# Side-chain swaps in a nanobody designed against a Kribbella serine hydrolase

Target, a serine hydrolase from Kribbella: MTAFVILPGIDGSDDVHWQSRWEQSWGDRAVRIVPASWSEPELGDWVAAVQRAYDDARSRDDDVVLVAHSLGCWAAAAWFAAGGSATAALLVAPPDTQHPTFPSERAGTFQTVATQPLPCPSLLIASTNDPYCSAERATTFADAWKADCHLVDHAGHLNSASNLGDWPLGRQLLEGLLANVPT

Starting nanobody, numbered sequentially: QVQLVESGGGLVQPGGSLRLSCAASGFTFSDYAMTWVRQAPGKGPEWIATILTDGRTYYDDSTKGRFTISRDNAKNTLYLQMTSLKPEDTALYYCAKNLGQTISRRGGFFEYRGPGTQVTVSS

Predicted starting complex, target first:
């Protein structure tokens, strides 16, 4: 069995977000991070929240997969850089931390996270019209992370406003990522 | 039924050039990213290059600058122009239909892959 750690972005993921729908379907196999603040994210706090959720998930299963959206992608990257290890990582719609639209007044500590090869099989999913990250920048992050990359046409920020529902394509892509994990 | 048929392989001397073609049918070619992959004897598949539907291209570092991927959506054809060929380029070369617009560096996101065309670089 695989356990899943859910890393939402700034302000969290509401009940109609694909992460919340996946979490509900996974039941006790899923653990959502619990940072001190969703609206005032701080990198050290979020990395600690990833570690606590990982430890909980790891107590249930030997295989732990990170499922991150938006700012959560940078929390995952920072957790890996701090020595974290997982079976695989799904990184959905990372914002470009150097883009003028990045909320630096609320999330400036996340602008310090470098891109470096991730220690596990990883897939970045990006939307071609994401207001927070161009497709070109997303593919640059995927290359620096040594991750695969999938571009979804005109799906906004891949959040609740994107109307993804249960997101069958996202589930198919996650299954493809997990099929590539060395056994 | 999806079909991909590669051609243009052959024996060539080091420093030489070849142009590979991939004729595609059974799907709307212009809707999909397309990839060239090669496989040398005794090795796993190696990603060479991907071209997206809008013409953006991505290359593995080992072939960047020597190989050029292109597509002709009107002819449903994918191309690989290879120059400055080296003996280590000897392999079976496949084209692949990607799952949507995927850059699959690890080779896990191909919906279909053709039978391949042999390229042999030898004196």
């Amino acid at each position: 069995m695989t356990a899943f750690v859910i890393l939402p972005g700034i302000d969290g993921s509401d009940d109609v977000h694909w992460q919340s729908r996946w979490e509900q379907s996974w039941g006790d196999r899923a653990v959502r991070i619990v940072p001190a603040s969703w609206s005032e994210p701080e990198l050290g706090d979020w990395v600690a929240a990833v570690q606590r959720a990982y430890d909980d998930a790891r107590s249930r299963d030997d295989d732990v997969v990170l499922v991150a959206h938006s700012l959560g992608c940078w929390a995952a990257a920072a957790w890996f850089a701090a020595g974290g290890s997982a079976t695989a990582a799904l990184l959905v719609a990372p914002p470009d931390t150097q883009h003028p639209t990045f909320p630096s007044e609320r999330a400036g500590t996340f602008q310090t996270v470098a891109t470096q090869p991730l220690p596990c099989p990883s897939l970045l999913i990006a939307s071609t019209n994401d207001p927070y990250c161009s497709a070109e920048r997303a593919t640059t992050f995927a290359d620096a992370w040594k991750a695969d990359c999938h571009l979804v046409d005109h799906a906004g920020h891949l959040n609740s406003a994107s109307n993804l529902g249960d997101w069958p394509l996202g589930r198919q892509l996650l299954e493809g990522l997990l099929a590539n994990v060395p056994t | 039924q999806v079909q991909l048929v590669e051609s243009g392989g052959g024996l060539v001397q080091p420093g030489g050039s070849l142009r590979l073609s991939c004729a595609a049918s059974g799907f709307t070619f212009s809707d999909y990213a397309m990839t060239w992959v090669r496989q040398a004897p005794g090795k796993g598949p190696e990603w060479i290059a991907t071209i997206l539907t809008d013409g953006r291209t991505y290359y593995d570092d080992s072939t960047k600058g020597r190989f050029t991927i292109s597509r002709d959506n009107a002819k449903n054809t994918l191309y690989l122009q290879m120059t400055s060929l080296k003996p280590e380029d000897t392999a079976l070369y496949y084209c692949a239909k990607n799952l949507g617009q995927t850059i699959s560096r690890r080779g896990g996101f191909f919906e279909y892959r053709g039978p391949g065309t042999q390229v042999t670089v030898s004196s």

All structures and effects on binding were evaluated computationally rather than measured.

## Ile103→Val

The CDR3 swap Ile103→Val was predicted to diminish binding relative to the starting design. Ile103 had rested against target Thr139 and formed a main-chain hydrogen bond with target Cys149. The mutant could not be placed reliably. Valine keeps the same backbone groups, so its shorter side chain may have been responsible.

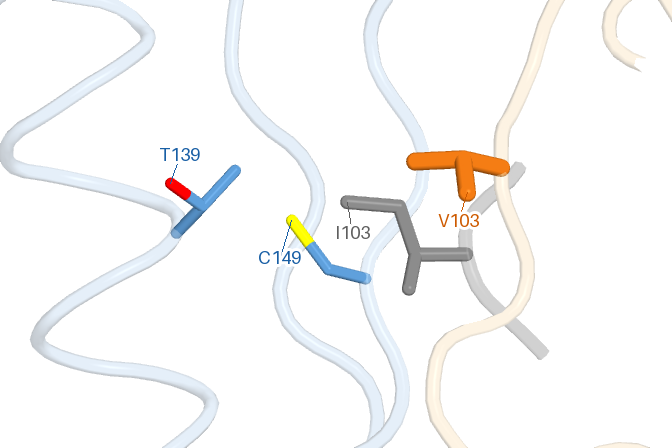
Ile103→Val overlaid on the earlier pose, with the old side chain in gray, the new one in orange, and target Thr139 and Cys149 in blue. These views use one predicted model apiece and draw its polar contacts as dashes; the text follows the consensus of the predictions, so the two can differ.

## Phe109→Ile

Predicted binding also diminished with Phe109→Ile in CDR3. The ring had covered a largely hydrophobic target patch formed by Leu123, Asp148, Leu173, Gly176 and Leu177. No dependable complex emerged for the mutant, perhaps because a smaller, branched side chain could not span that surface.

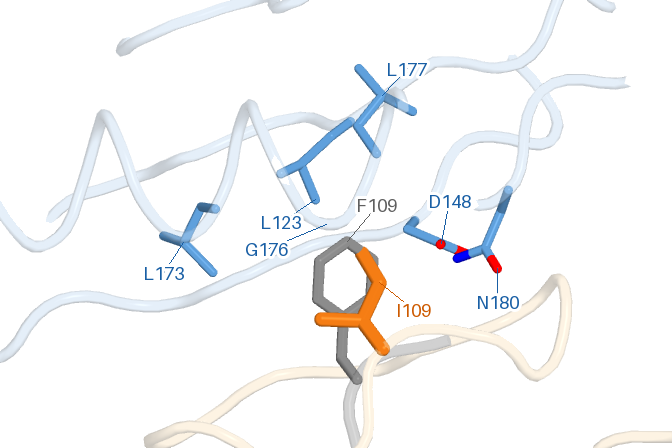
Phe109→Ile with target Leu123, Asp148, Leu173, Gly176 and Leu177.

## Gln101→Ile and Gly108→Leu

Together, the CDR3 swaps Gln101→Ile and Gly108→Leu were predicted to diminish binding. Gln101 had lain against target Leu151 and paired with its backbone, while Gly108 had only grazed target Asn180. The mutant's binding mode was uncertain, and the effects of the two swaps could not be separated.

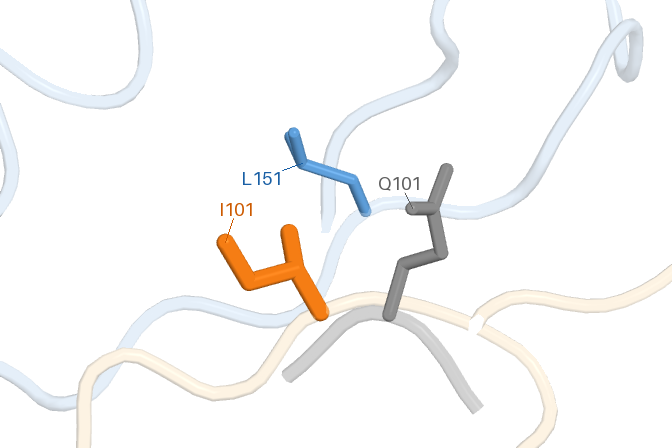
Gln101→Ile beside target Leu151.

## Leu99→Thr and Ile103→Val

Combining Leu99→Thr with Ile103→Val in CDR3 diminished computed binding. Leu99 had contacted Gln172 and Leu173 on a target helix, and its backbone had hydrogen-bonded to target His150. The mutant's contacts could not be assigned. Since Val103 was already unfavorable alone, the contribution of Thr99 remained unknown.

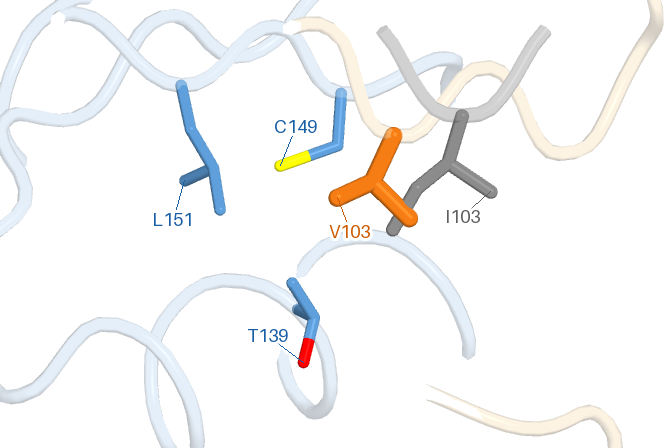
Ile103→Val with target Thr139, Cys149 and Leu151.

## Arg56→Lys and Arg105→Lys

Arg56→Lys in CDR2, paired with Arg105→Lys in CDR3, was predicted to diminish binding. Arg56 had brushed target Ala135, Glu136 and Leu151. Arg105 was more engaged, forming a salt bridge with target Asp143 and a hydrogen bond to the backbone of target Ala147. The mutant had no reliable placement. Lysine keeps the charge but lacks arginine's broad hydrogen-bonding group, which may have mattered at position 105, although neither swap was tested alone.

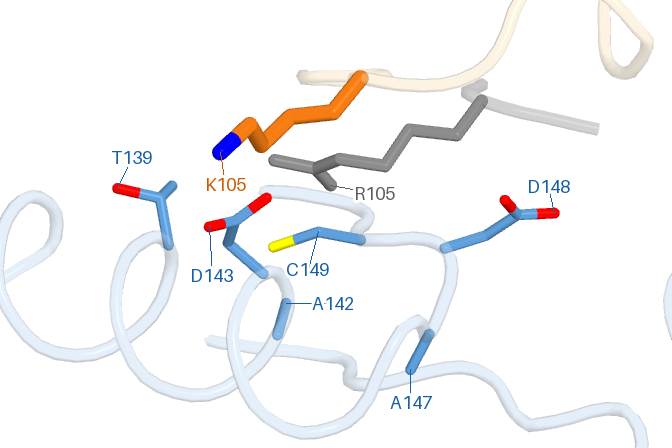
Arg105→Lys overlaid on the earlier pose, near target Asp143, Ala147 and Asp148.

## Gly100→Ser

With Gly100→Ser in CDR3, modelled binding diminished. Gly100 had made only marginal contact with target His150, and the mutant's position was unresolved, so contacts did not explain the loss. The loop may have needed glycine's backbone freedom.

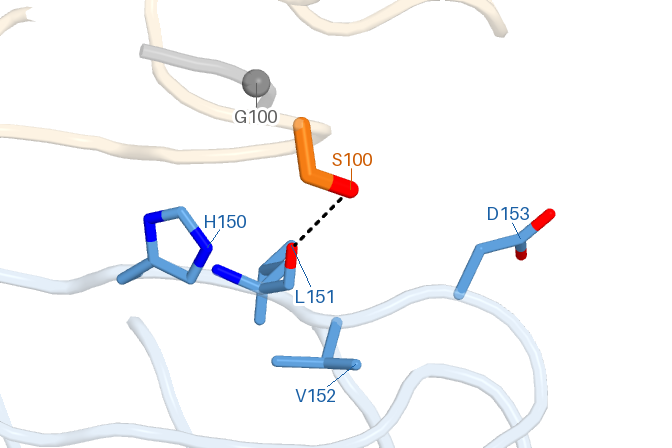
Gly100→Ser with target His150, Leu151, Val152 and Asp153.

## Gly108→Phe

The CDR3 swap Gly108→Phe was predicted to diminish binding. Glycine had scarcely reached target Asn180, and no trustworthy complex was obtained with phenylalanine. Both this and the earlier mutant containing Leu108 were consistent with a poor tolerance for bulk here.

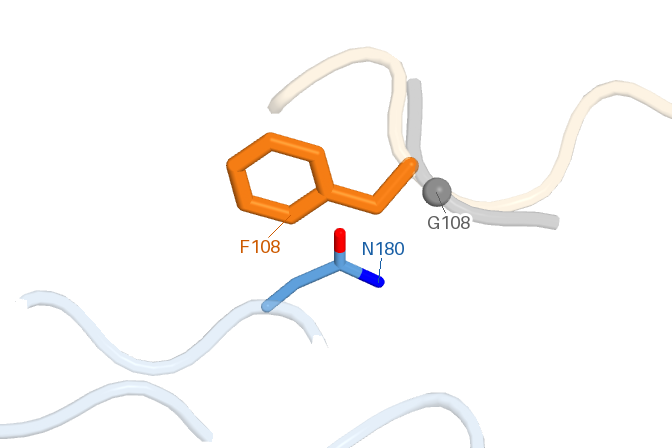
Gly108→Phe beside target Asn180.

## Ser104→Tyr

Introducing Ser104→Tyr into CDR3 diminished predicted binding. Serine had lightly touched target Asp148, and the mutant's contacts were uncertain. So slight an original contact offered little explanation for the result.

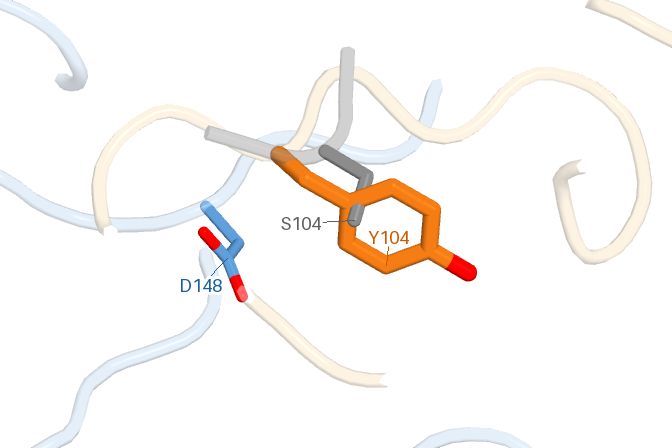
Ser104→Tyr beside target Asp148.

## Tyr58→His

The CDR2 swap Tyr58→His was predicted to boost binding greatly, and this mutant replaced the starting nanobody as the best design so far. Tyrosine had leaned on target Thr139. Histidine kept that contact and also reached Asp143, one turn along the same target helix, touching it and forming a hydrogen bond. The smaller ring probably placed a hydrogen-bond donor where the carboxylate could accept it.

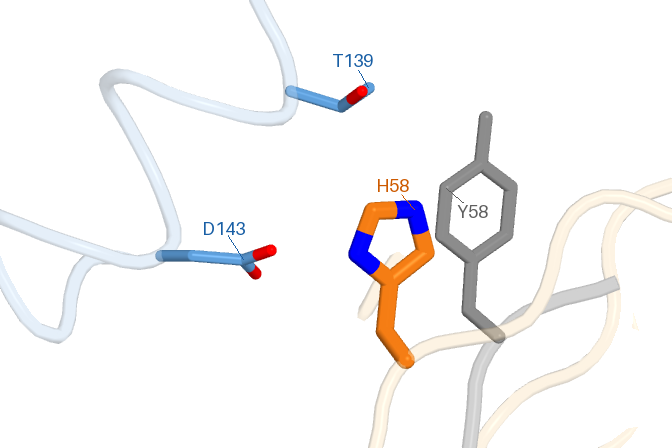
Tyr58→His with target Thr139 and Asp143.

## Ser104→Thr

Added to the His58 design, Ser104→Thr in CDR3 sharply diminished predicted binding. Serine had only skimmed target Asp148, and the mutant could not be positioned with confidence. Both threonine and tyrosine were unfavorable, suggesting that larger residues disturbed the loop between binder Ile103 and Arg105.

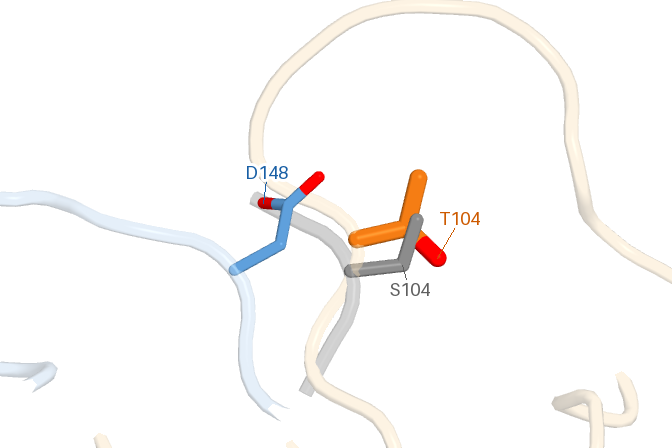
Ser104→Thr overlaid on the earlier pose, beside target Asp148.

## His58→Phe and Phe110→Tyr

His58→Phe in CDR2 and Phe110→Tyr in CDR3 were together predicted to diminish binding greatly. Phe110 had made no lasting contact with the target, and the mutant gave no dependable complex. Phenylalanine cannot reproduce the hydrogen bond from His58 to target Asp143, a plausible cause that this double mutant did not isolate.

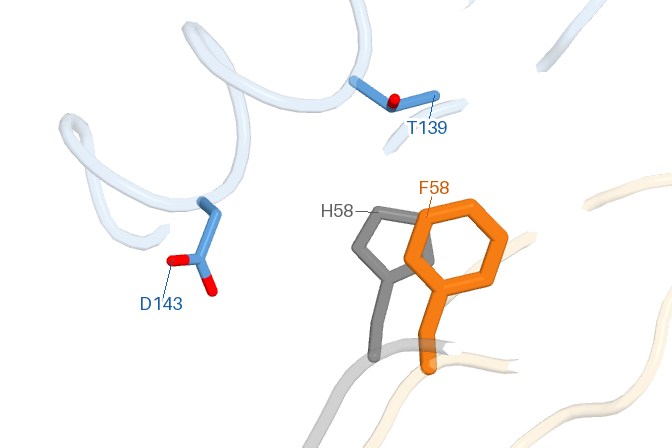
His58→Phe with target Thr139 and Asp143.

## Thr53→Ser

A boost in binding was predicted for Thr53→Ser in CDR2, and Ser53 joined His58 in the best design so far. Neither threonine nor serine touched the target consistently. Elsewhere, binder Arg105 shifted its packing from target Asp143 to Ala147. Removing a methyl group may have let the loops settle differently, but the contacts gave no direct explanation.

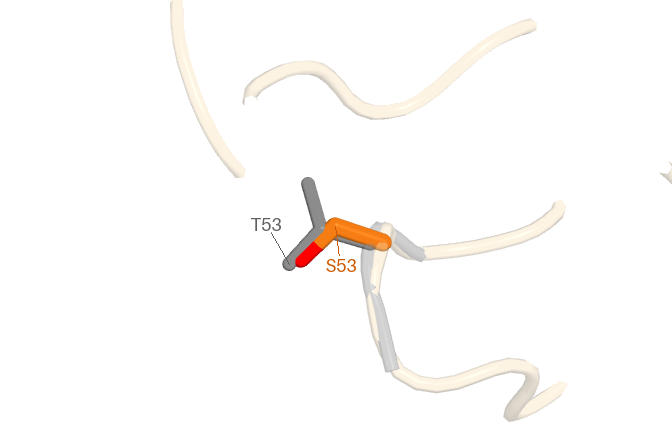
Thr53→Ser, with no target residue close enough to be drawn.

## Thr102→Tyr

The CDR3 swap Thr102→Tyr was predicted to diminish binding severely. Threonine had hydrogen-bonded to target His150. Tyrosine instead bonded to target Asp148 and lay against Leu123, Asp148, His150 and Leu173, while binder Leu99 and Arg105 also gained contacts. However, binder His58 lost its packing and hydrogen bond with target Asp143, and binder Phe109 lost target Leu123. The large ring apparently made its contacts at the expense of more valuable ones.

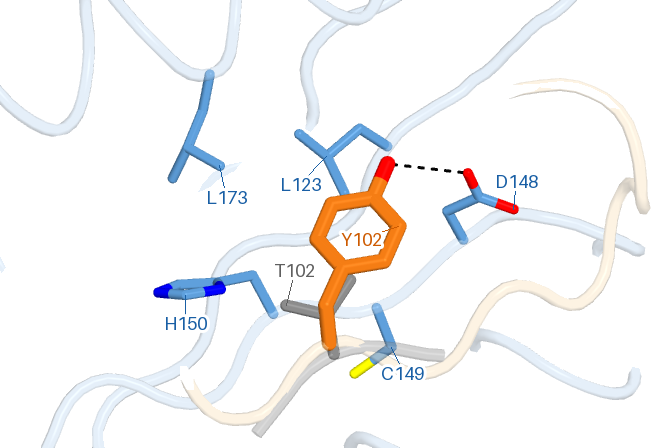
Thr102→Tyr with target Leu123, Asp148, His150 and Leu173.

## Thr102→Phe

At the same position, Thr102→Phe greatly diminished computed binding. It removed the hydroxyl available to bond with target His150, and the mutant's placement was uncertain. With both aromatic residues disfavored, the site appeared to suit a small polar side chain.

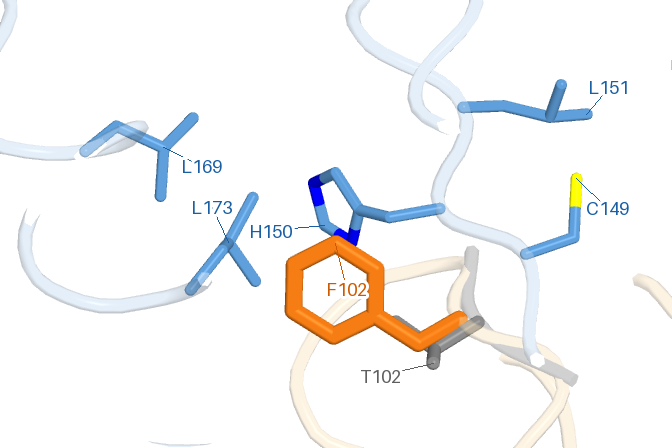
Thr102→Phe overlaid on the earlier pose, near target Cys149, His150, Leu151, Leu169 and Leu173.

## Phe109→Arg

Binding was predicted to diminish steeply with Phe109→Arg in CDR3. In the best design so far, the ring sat against target Leu123, Asp148, Leu173 and Gly176. No reliable arrangement was found for the mutant. Although arginine could in principle pair with Asp148, placing a charge among the leucines was probably costly.

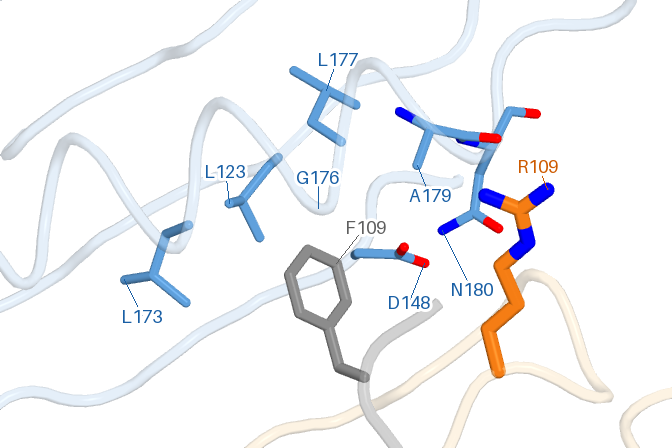
Phe109→Arg overlaid on the earlier pose, near target Leu123, Asp148, Leu173, Gly176 and Leu177.

## Thr57→Ala and Phe110→Tyr

Thr57→Ala in CDR2 with Phe110→Tyr in CDR3 was predicted to boost binding, and both were carried into the best design so far. Neither position held a persistent target contact before or after, so the gain was unexplained and could not be assigned to either swap. The tolerance of Tyr110 here did suggest that His58→Phe had driven the loss in their earlier pairing.

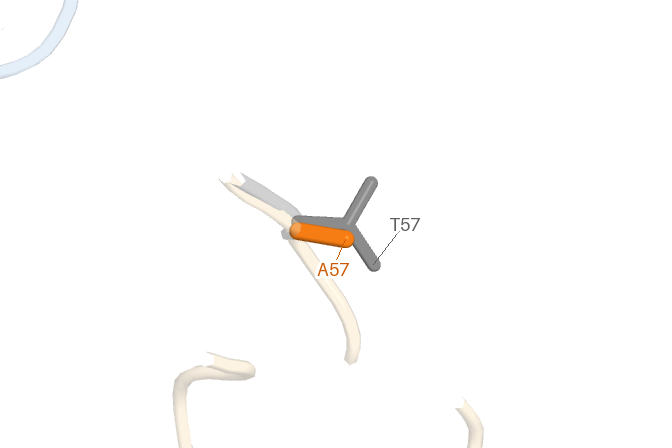
Thr57→Ala, with no target residue near enough to be shown.

## Gln101→Leu

The CDR3 swap Gln101→Leu strongly diminished predicted binding. Gln101 had formed a main-chain hydrogen bond with target Leu151, and the mutant's binding mode was unresolved. Leucine could in principle make the same bond, so that contact did not explain the loss. A preference for a polar side chain would fit both this result and the double mutant containing Ile101.

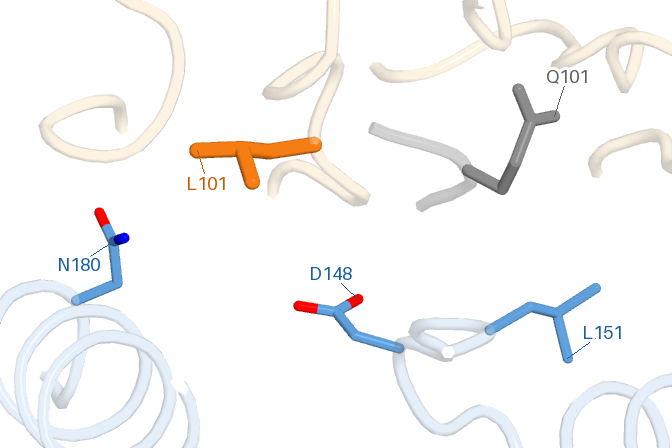
Gln101→Leu with target Asp148, Leu151 and Asn180.

## Final design

The best design overall carried Thr53→Ser, Thr57→Ala, Tyr58→His and Phe110→Tyr. Together these swaps were predicted to boost binding greatly over the starting nanobody, and the interface was modelled with confidence.

Final sequence: QVQLVESGGGLVQPGGSLRLSCAASGFTFSDYAMTWVRQAPGKGPEWIATILSDGRAHYDDSTKGRFTISRDNAKNTLYLQMTSLKPEDTALYYCAKNLGQTISRRGGFYEYRGPGTQVTVSS

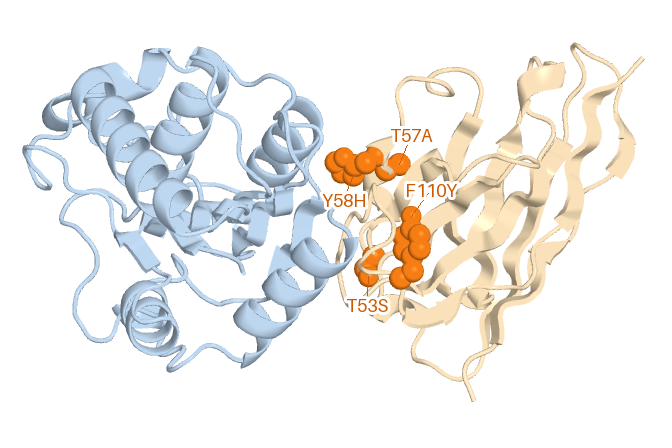
The final complex, with the target in pale blue, the binder in pale orange and side chains that differ from the start as orange spheres.

## What the predictions favored

The predictions favored a CDR3 running along the target strand from Asp148 to Leu151, with binder Gln101 and Ile103 pairing with its backbone. Glutamine was preferred to leucine at 101, and isoleucine to valine at 103. Between them, the small polar Thr102 bonded to target His150. Binder Arg105 supplied a salt bridge to target Asp143, Arg106 rested on target Pro121, and the aromatic Phe109 covered the hydrophobic patch around target Leu123 and Leu173.

Outside CDR3, the clearest preference was for histidine at binder position 58, where it could both contact target Thr139 and hydrogen-bond to Asp143. In the final model, binder Arg56 also bonded to target Thr139, and framework Asp61 formed a salt bridge with target Lys146.

The predictions argued against enlarging binder Gly100, Ser104 or Gly108, placing an aromatic ring at 102, or exchanging Phe109 for a branched or charged residue. Overall, they favored preserving the target-facing CDR3 residues, satisfying target Asp143 from CDR2, and keeping other changes small and away from direct contacts.